An antibody binding here has to deal with charged and greasy side chains at close quarters. The site, on an SCP-2 sterol transfer family protein from Micromonospora, is a patch of strands and loops where arginine, lysine and aspartate mingle with aliphatic residues and tyrosines. Covering a charge costs hydration, while covering a hydrophobic group pays only if the shapes fit. Every structure and binding outcome described here is computed, and none is measured.

The target sequence: MADPIAEFFTALTLRHDTAVRKITGTIRCDLVADGRIEYWFVDIKDGDMDVSREKRDADCLIRADKTLFRRFVTGEGNAMVAWLGYRIYIAGRTDLFRAFERLFPGPVGARDPRNLAGGPGSLAR

The starting Fv: VH: QVQLVESGGVVVQPGGSLRLSCAASGFIFSFSGLHWVRQAPGKGLEWVSLIMNVDGSTHYSDSVKGRFTISRDNSKNSLYLQMNSLRTEDTALYYCAKETDDMEYAEPIDAWGQGTLVTVSS VL: QSVLTQPPSASGTPGQRVTISCSGSSANNFLFFVNWYQHLPGTAPKLLIYSGDYRASGVPDRFSGSKSGTSASLAISGLQSEDEADYYCAASFKFNTVVFGGGTKLTVL

Predicted starting complex, target first:
Amino acid sequence: MADPIAEFFTALTLRHDTAVRKITGTIRCDLVADGRIEYWFVDIKDGDMDVSREKRDADCLIRADKTLFRRFVTGEGNAMVAWLGYRIYIAGRTDLFRAFERLFPGPVGARDPRNLAGGPGSLAR
Amino acid sequence: QVQLVESGGVVVQPGGSLRLSCAASGFIFSFSGLHWVRQAPGKGLEWVSLIMNVDGSTHYSDSVKGRFTISRDNSKNSLYLQMNSLRTEDTALYYCAKETDDMEYAEPIDAWGQGTLVTVSS
Amino acid sequence: QSVLTQPPSASGTPGQRVTISCSGSSANNFLFFVNWYQHLPGTAPKLLIYSGDYRASGVPDRFSGSKSGTSASLAISGLQSEDEADYYCAASFKFNTVVFGGGTKLTVL
Repeated sequence: MADPIAEFFTALTLRHDTAVRKITGTIRCDLVADGRIEYWFVDIKDGDMDVSREKRDADCLIRADKTLFRRFVTGEGNAMVAWLGYRIYIAGRTDLFRAFERLFPGPVGARDPRNLAGGPGSLAR
Repeated sequence: QVQLVESGGVVVQPGGSLRLSCAASGFIFSFSGLHWVRQAPGKGLEWVSLIMNVDGSTHYSDSVKGRFTISRDNSKNSLYLQMNSLRTEDTALYYCAKETDDMEYAEPIDAWGQGTLVTVSS
Repeated sequence: QSVLTQPPSASGTPGQRVTISCSGSSANNFLFFVNWYQHLPGTAPKLLIYSGDYRASGVPDRFSGSKSGTSASLAISGLQSEDEADYYCAASFKFNTVVFGGGTKLTVL
């Protein structure tokens, strides 16, 4: 599949989520891979989001390993748990991070109560 | 060849003002964040200030906030540090430094000048 | 007021391997971005290692970096007399600020 991180950020420009409905502020995500940083800048104005690839100063800085961030945008990881576990760096307005974190999809399998652990060829492999 | 050449370091009295300059060449100046870093006699390196390349935002260490102002002039490939209300603890060798101009890197400081000496004494 | 702790000195003989540590506190989650600098007396500082373990261009492969949690290390194998220098770790701290460690003076005996 193509880049799920790019798909996540591109889709933000089309969303008007209740999680950010009354939020105004800027977020920069610094995604680290192979000693390099991939920048994503999100400008939120009353829930309307605009995204660019610029290294700009922002109200909230989120820094993470790109592989870890990919897990957030695919529902395979939890950004709040990662922050509390010192696996990501958050600086500035943490209220923006808490609102932004709610834009990630929920855990894989959390939407089906009959989704049993260890299904053939799934998480057990 | 990347070159960063600082100038303006002199002896100045406490409470005085001084402006340092840094002439740059050998890289795309407007693509790089720029730093001042200093080293007091017998001490280690201390970060002083950053001016970012995209939006021109400025950042300062707590020790110089409100007294020092970093600025850049992209048309002259020059970085400046205006130092006001100088104190004896500001005595140091002041380095001009640049972040990588490669948009894919973690933006480490990848080149430094030789420094200009500022002495604040009565 | 460094929040990055380095030993003030280290020493070795030619051919040995020397390790210099850089330790942050639990508040230093930013150690993703640890860089190492060599400062030879009378010269400009020089980038050796960036982002914890990537070698800068032109740096001999006997210099290597590692990181774990809130700690980072610089290792120099095959120690040579020209390696006698001051070594600094650095990281981003808070929003777009930089912090240097206190520096380690390496002596080659």

Numbering is sequential along each chain. Antibody residues are marked VH or VL, and unmarked residues belong to the target. Each variant is made from the running best and compared with it.

The first variant combines VL F32->Y in CDR-L1 with VL F95->V in CDR-L3. The starting Fv has no reliable placement on the target, so neither phenylalanine has known partners. The pair is predicted to be deleterious. The variant's placement is also uncertain, leaving no contacts to explain the result.

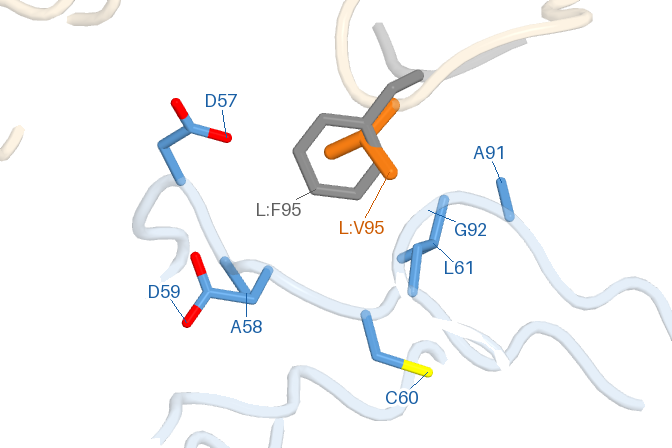
VL F95->V near target D57, L61 and A91, with the old side chain gray, the new one orange and target residues blue. These views use one predicted model apiece and draw its polar contacts as dashes; only those that persist from model to model count as bonds in the text.

VH M52->Q in CDR-H2 comes with VL F33->W in CDR-L1, again at positions without assignable contacts. The prediction is deleterious. With a more polar side chain at one position and a larger ring at the other, the binding mode stays unresolved.

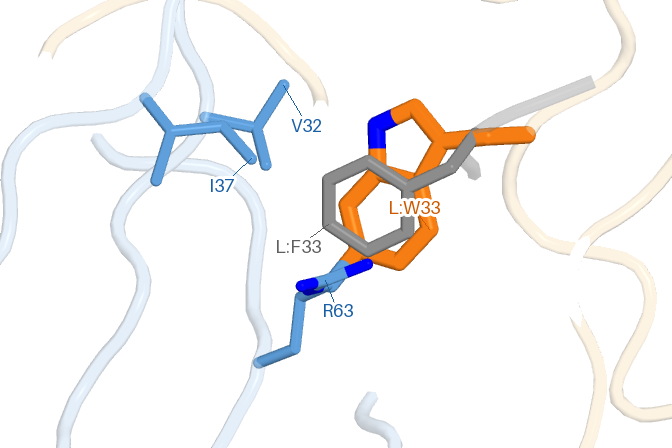
VL F33->W with target V32, I37 and R63.

VH S57->G removes a CDR-H2 hydroxyl, and VL F95->T trades a ring for a small polar group. Neither old residue has a defined partner. These replacements are predicted to be deleterious, and the model is too uncertain to show why.

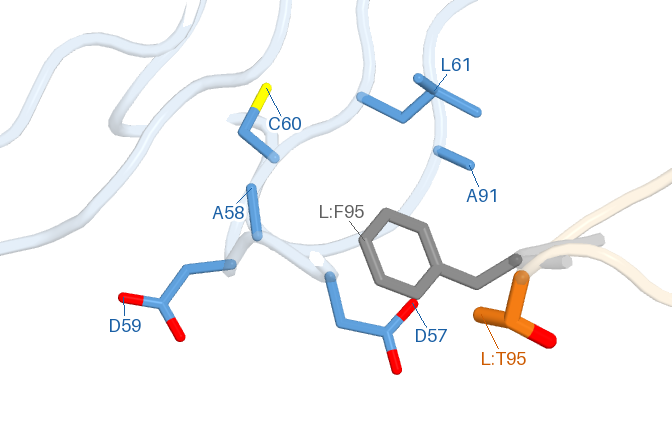
VL F95->T with target D57, A58, L61 and A91.

VH G33->Y in CDR-H1 and VL N28->Y in CDR-L1 put tyrosines in place of small residues with no established contacts. This variant is predicted to be beneficial and becomes the running best. The Fv now settles into a definite position: VH Y33 lies against K55 and hydrogen-bonds to its backbone, while VL Y28 rests on Y86, I88 and Y89. The rings plausibly anchor separate parts of the site, though their shares of the gain cannot be separated.

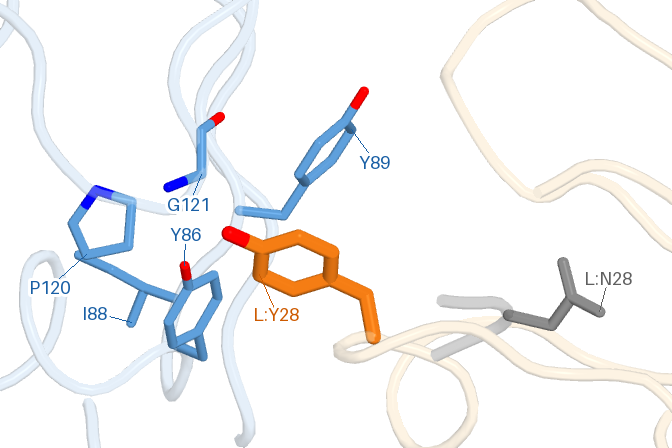
VL N28->Y with target Y86, I88 and Y89, the old binder overlaid on the new pose.

In the running best, VL F30 leans on R87, and VL Y54 in CDR-L2 hydrogen-bonds to the backbone of D34. Making VL F30->Q and VL Y54->I is predicted to be strongly deleterious. The Fv no longer docks reliably. Glutamine offers arginine no aromatic face and isoleucine has no hydroxyl, so either loss could contribute.

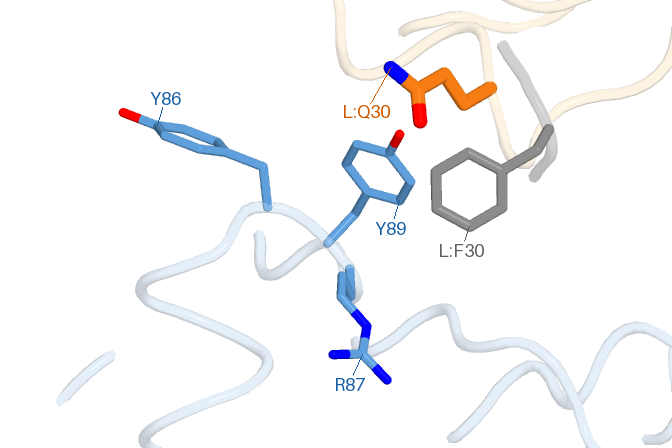
VL F30->Q with target Y86, R87 and Y89.

VH Y33->A removes the ring that holds K55, while VH A106->G removes the methyl from a CDR-H3 residue that grazes I37. A strongly deleterious effect is predicted, and the placement becomes uncertain. Losing the tyrosine is the more obvious explanation, but glycine may also loosen the loop.

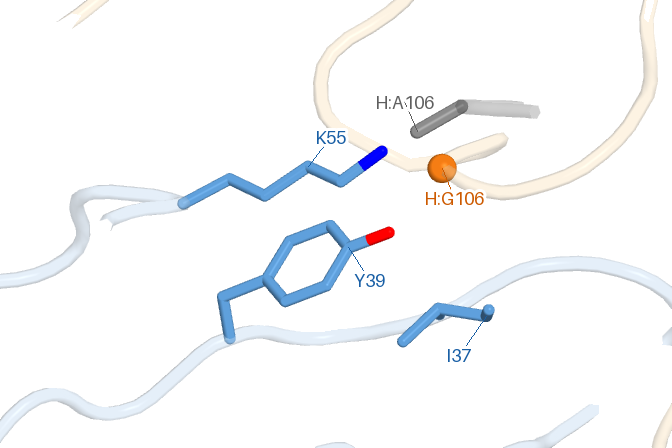
VH A106->G with target I37, Y39 and K55.

The next replacements are VH M52->I, where methionine touches D57, and VH E104->D, where glutamate lies along R36 and forms a backbone-to-backbone hydrogen bond with I37. Together they are predicted to be deleterious. Yet VH I52 still touches D57, and VH D104 keeps the old contacts and adds a salt bridge to R36. The contacts do not explain this result.

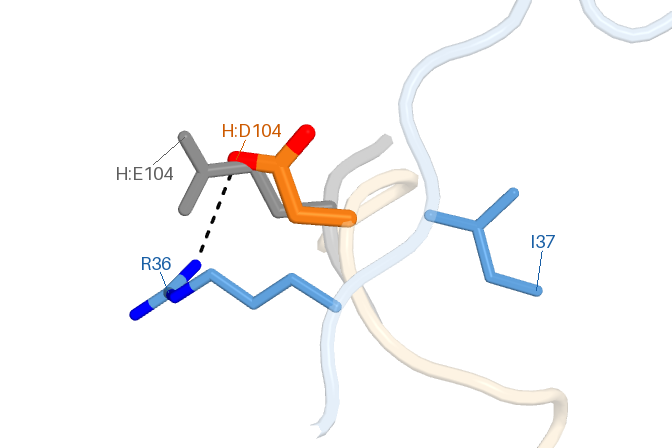
VH E104->D with target R36 and I37.

VL L31->D is paired with VL F32->Y. The leucine nestles among R63, A64 and I88 and hydrogen-bonds to R63 through its own backbone, while the phenylalanine meets R63 and Y89. The variant is predicted to be strongly deleterious, and no dependable binding mode remains. Aspartate might seem a match for R63, but burying it beside A64 and I88 is probably costly. The added hydroxyl may also matter.

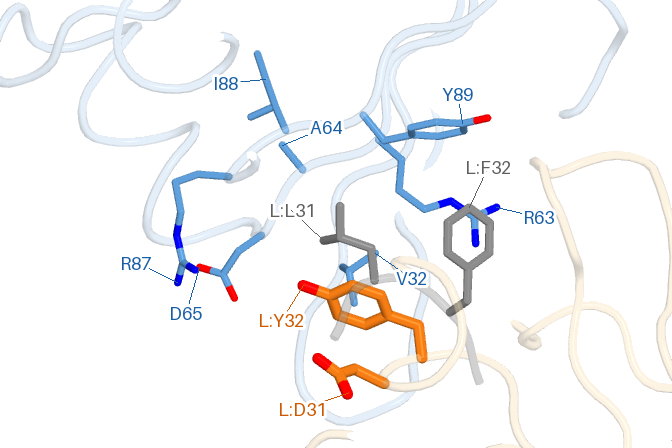
VL L31->D and VL F32->Y with target R63, A64, I88 and Y89, the variant overlaid on the earlier design's pose.

VL Y28->F takes the hydroxyl off the ring contacting Y86, I88 and Y89, and VL K94->S shortens a CDR-L3 side chain that lies against Y89. The predicted effect is deleterious. VL F28 only brushes Y89, VL S94 has no lasting contact, and VL F30 loses R87. Packing along this edge appears to loosen as a whole.

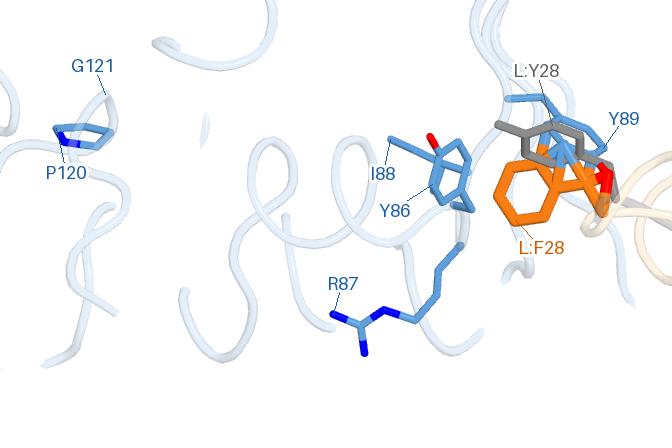
VL Y28->F with target Y86, R87, I88 and Y89.

VL Y28->M and VL F95->M exchange rings for flexible chains. The tyrosine covers Y86, I88 and Y89, and the phenylalanine spans L61, I62, R63, Y89 and A91. This combination is predicted to be strongly deleterious, with the Fv's position left in doubt. Hydrophobicity alone seems insufficient, perhaps because methionine lacks a broad, rigid face.

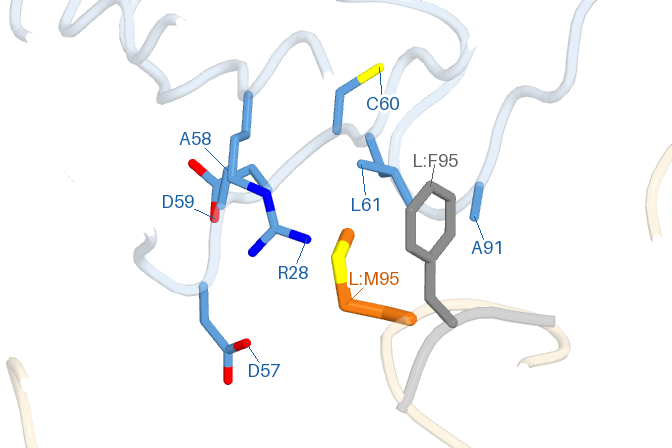
VL F95->M with target R28, D57, L61 and A91.

VH S57->Q lengthens a residue that hydrogen-bonds to D57, while VL F95->H changes the ring in the patch around L61 and Y89. The prediction is strongly deleterious, and docking is unreliable. Glutamine may be too long for the serine's bond, and histidine too small and polar for the patch.

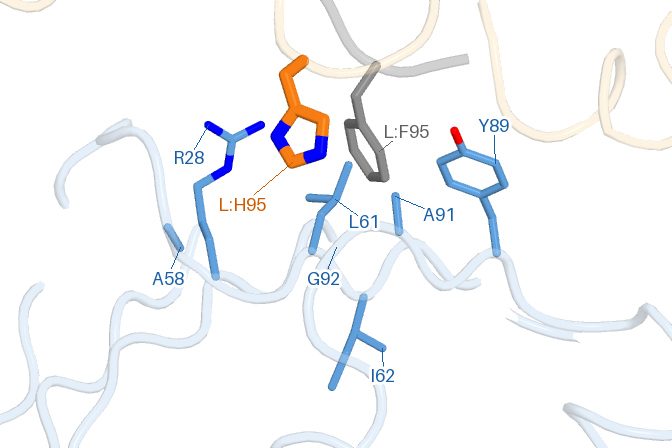
VL F95->H with target L61, I62, Y89 and A91.

VH E104->L removes the acid beside R36 and I37, and VL F33->H alters a ring sitting on V32, G35 and I37. The two are predicted to be strongly deleterious. No trustworthy complex emerges, but a plausible reading is that each mismatches its surroundings: leucine cannot answer the arginine's charge, and histidine brings polarity to a nonpolar spot.

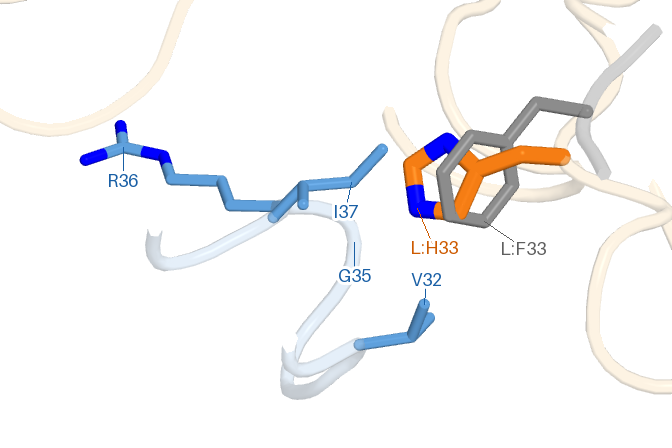
VL F33->H with target V32, G35, R36 and I37.

VL F95->Y adds a hydroxyl to the ring spanning L61, I62, R63, Y89 and A91. Its neighbour, which lightly touches D57 and L61, undergoes VL N96->A. This variant is predicted to be deleterious. VL Y95 hydrogen-bonds to D57 and the A58 backbone and lies against D57 and L61, but gives up the rest of the patch, while VL A96 makes no persistent contact. The new bonds apparently do not repay what is lost.

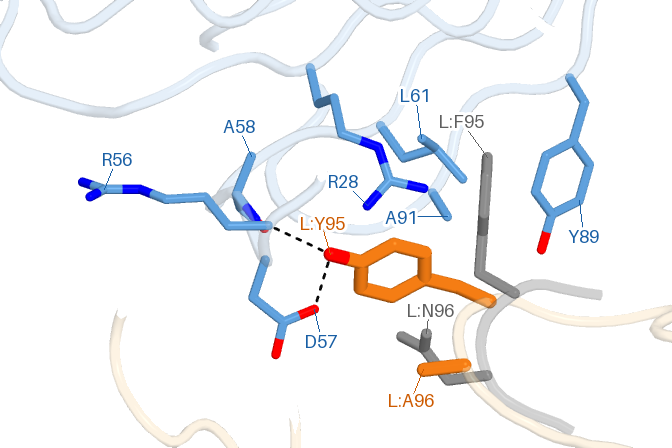
VL F95->Y and VL N96->A with target D57, A58, L61, Y89 and A91.

VH M52->Y changes the residue touching D57, and VL V98->I enlarges a CDR-L3 residue with no regular target contact. The pair is predicted to be strongly beneficial, and both replacements pass into the running best. VH Y52 lies against R56 and D57 and hydrogen-bonds to R28. VL I98 still makes no regular contact, and VL L31 loses its backbone bond to R63. Tyrosine probably helps by combining a flat face with a far-reaching hydroxyl, which neither glutamine nor isoleucine offers, although an indirect effect of VL I98 is possible.

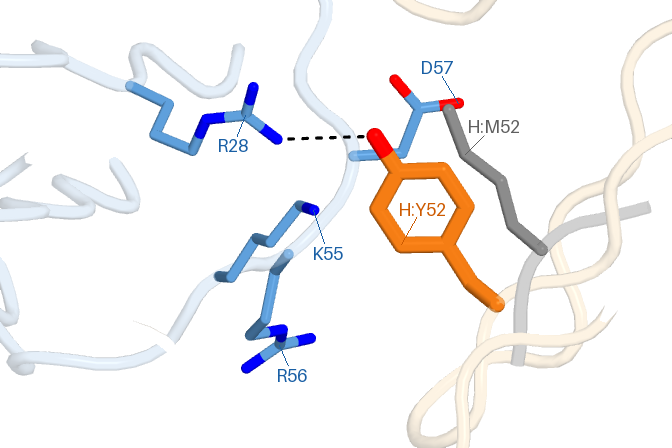
VH M52->Y with target R28, K55, R56 and D57.

VH Y105 in CDR-H3 rests against R36 and hydrogen-bonds to it, and VL N96 now hydrogen-bonds to D57. The variant with VH Y105->Q and VL N96->D is predicted to be strongly deleterious. VH Q105 just skims G35 and R36. VL D96 touches K55 and forms salt bridges with R28, K55 and R63, but loses the D57 bond and sits near the like charge of D30. Repulsion and the missing ring may outweigh the new ion pairs.

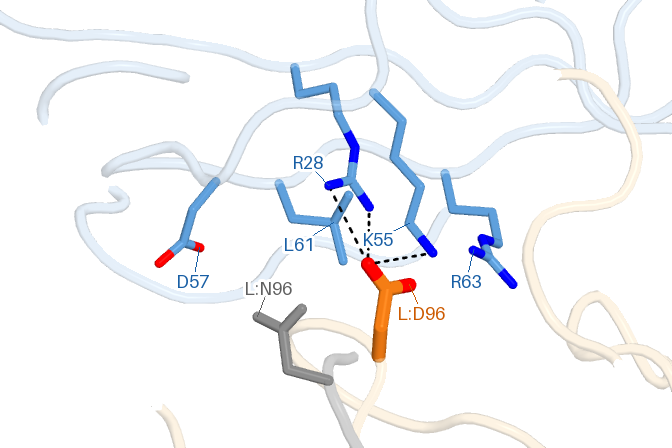
VL N96->D with target R28, K55, D57 and R63.

VH E104->Y replaces a glutamate that now forms a salt bridge with R36 as well as its backbone bond with I37. VL L31->Y replaces the leucine against R63, A64 and I88. Here too the predicted effect is strongly deleterious. VH Y104 touches and hydrogen-bonds to R36 but loses the I37 bond, and VL Y31 meets V32, R63 and D65 instead of the leucine's niche. VH Y105 gains contact with G35 but loses its bond to R36, while VH E107 and VL F32 both lose R63. The bulkier rings seem to push neighbouring residues out of register.

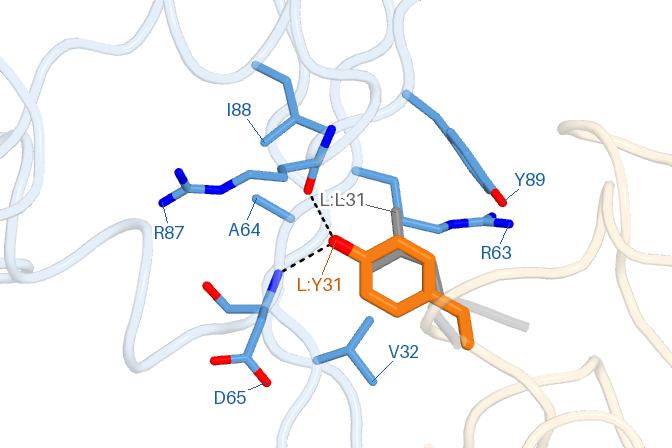
VL L31->Y with target V32, R63, A64, D65 and I88.

VH H59->Y changes a CDR-H2 residue that hydrogen-bonds to D57, and VL F93->L changes a CDR-L3 ring in slight contact with Y89. The outcome is predicted to be strongly deleterious. VH Y59 keeps the bond and presses against D57, and VH D55 gains a bond to the D57 backbone. However, VL L93 has no lasting contact, VL N96 loses its bond to D57 and VH A106 leaves I37. A shift of the loops may be responsible, though these changes hardly explain so large a drop.

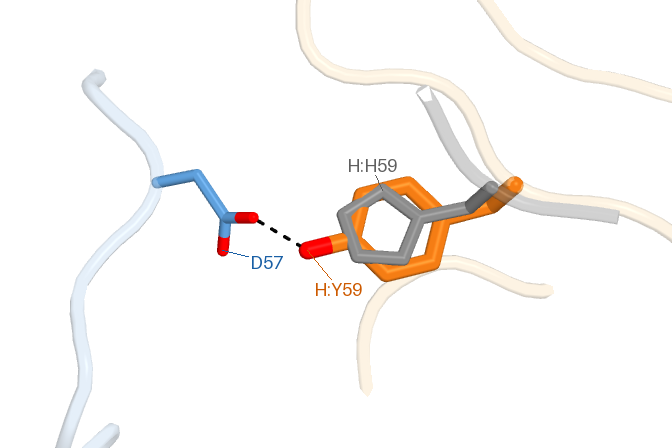
VH H59->Y with target D57.

The best design overall carries VH G33->Y, VH M52->Y, VL N28->Y and VL V98->I. It is predicted to bind far better than the start, with a confidently modelled interface.

The final Fv: VH: QVQLVESGGVVVQPGGSLRLSCAASGFIFSFSYLHWVRQAPGKGLEWVSLIYNVDGSTHYSDSVKGRFTISRDNSKNSLYLQMNSLRTEDTALYYCAKETDDMEYAEPIDAWGQGTLVTVSS VL: QSVLTQPPSASGTPGQRVTISCSGSSAYNFLFFVNWYQHLPGTAPKLLIYSGDYRASGVPDRFSGSKSGTSASLAISGLQSEDEADYYCAASFKFNTIVFGGGTKLTVL

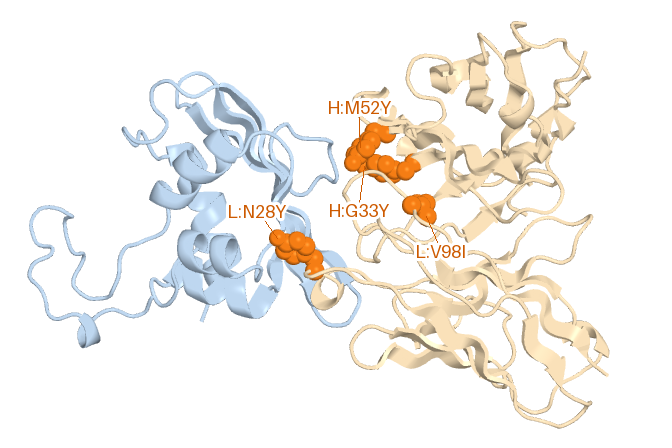
The final complex, with the target pale blue, the binder pale orange and side chains that differ from the start shown as orange spheres.

The predictions favor aromatic cover of the target's nonpolar surfaces, bordered by precisely placed polar groups. Because replacements came in pairs, the preference at any one position is an inference. On VL, tyrosine at 28 covers Y86, I88 and Y89, and phenylalanine at 95 spans the patch around L61, Y89 and A91. Leucine at 31 fits against R63, A64 and I88, flanked by phenylalanines at 30, 32 and 33, while VL Y54 bonds to the D34 backbone.

On VH, the favored residues are tyrosines at 33, 52 and 105, which combine packing with hydrogen bonding around K55, R28, R56 and R36. Glutamates at VH 99, 104 and 107 pair with K55, R36 and R63 respectively, and VH E104 also bonds to the I37 backbone. D57 takes hydrogen bonds from VH S57, VH H59 and VL N96.

The predictions argue against shrinking the contacting rings or making the VL phenylalanines more polar, against aspartate at VL 31 or 96, and against tyrosine at VL 31, VH 59 or VH 104. An extra salt bridge or hydrogen bond is no assurance of better predicted binding, especially when it comes at the expense of existing packing.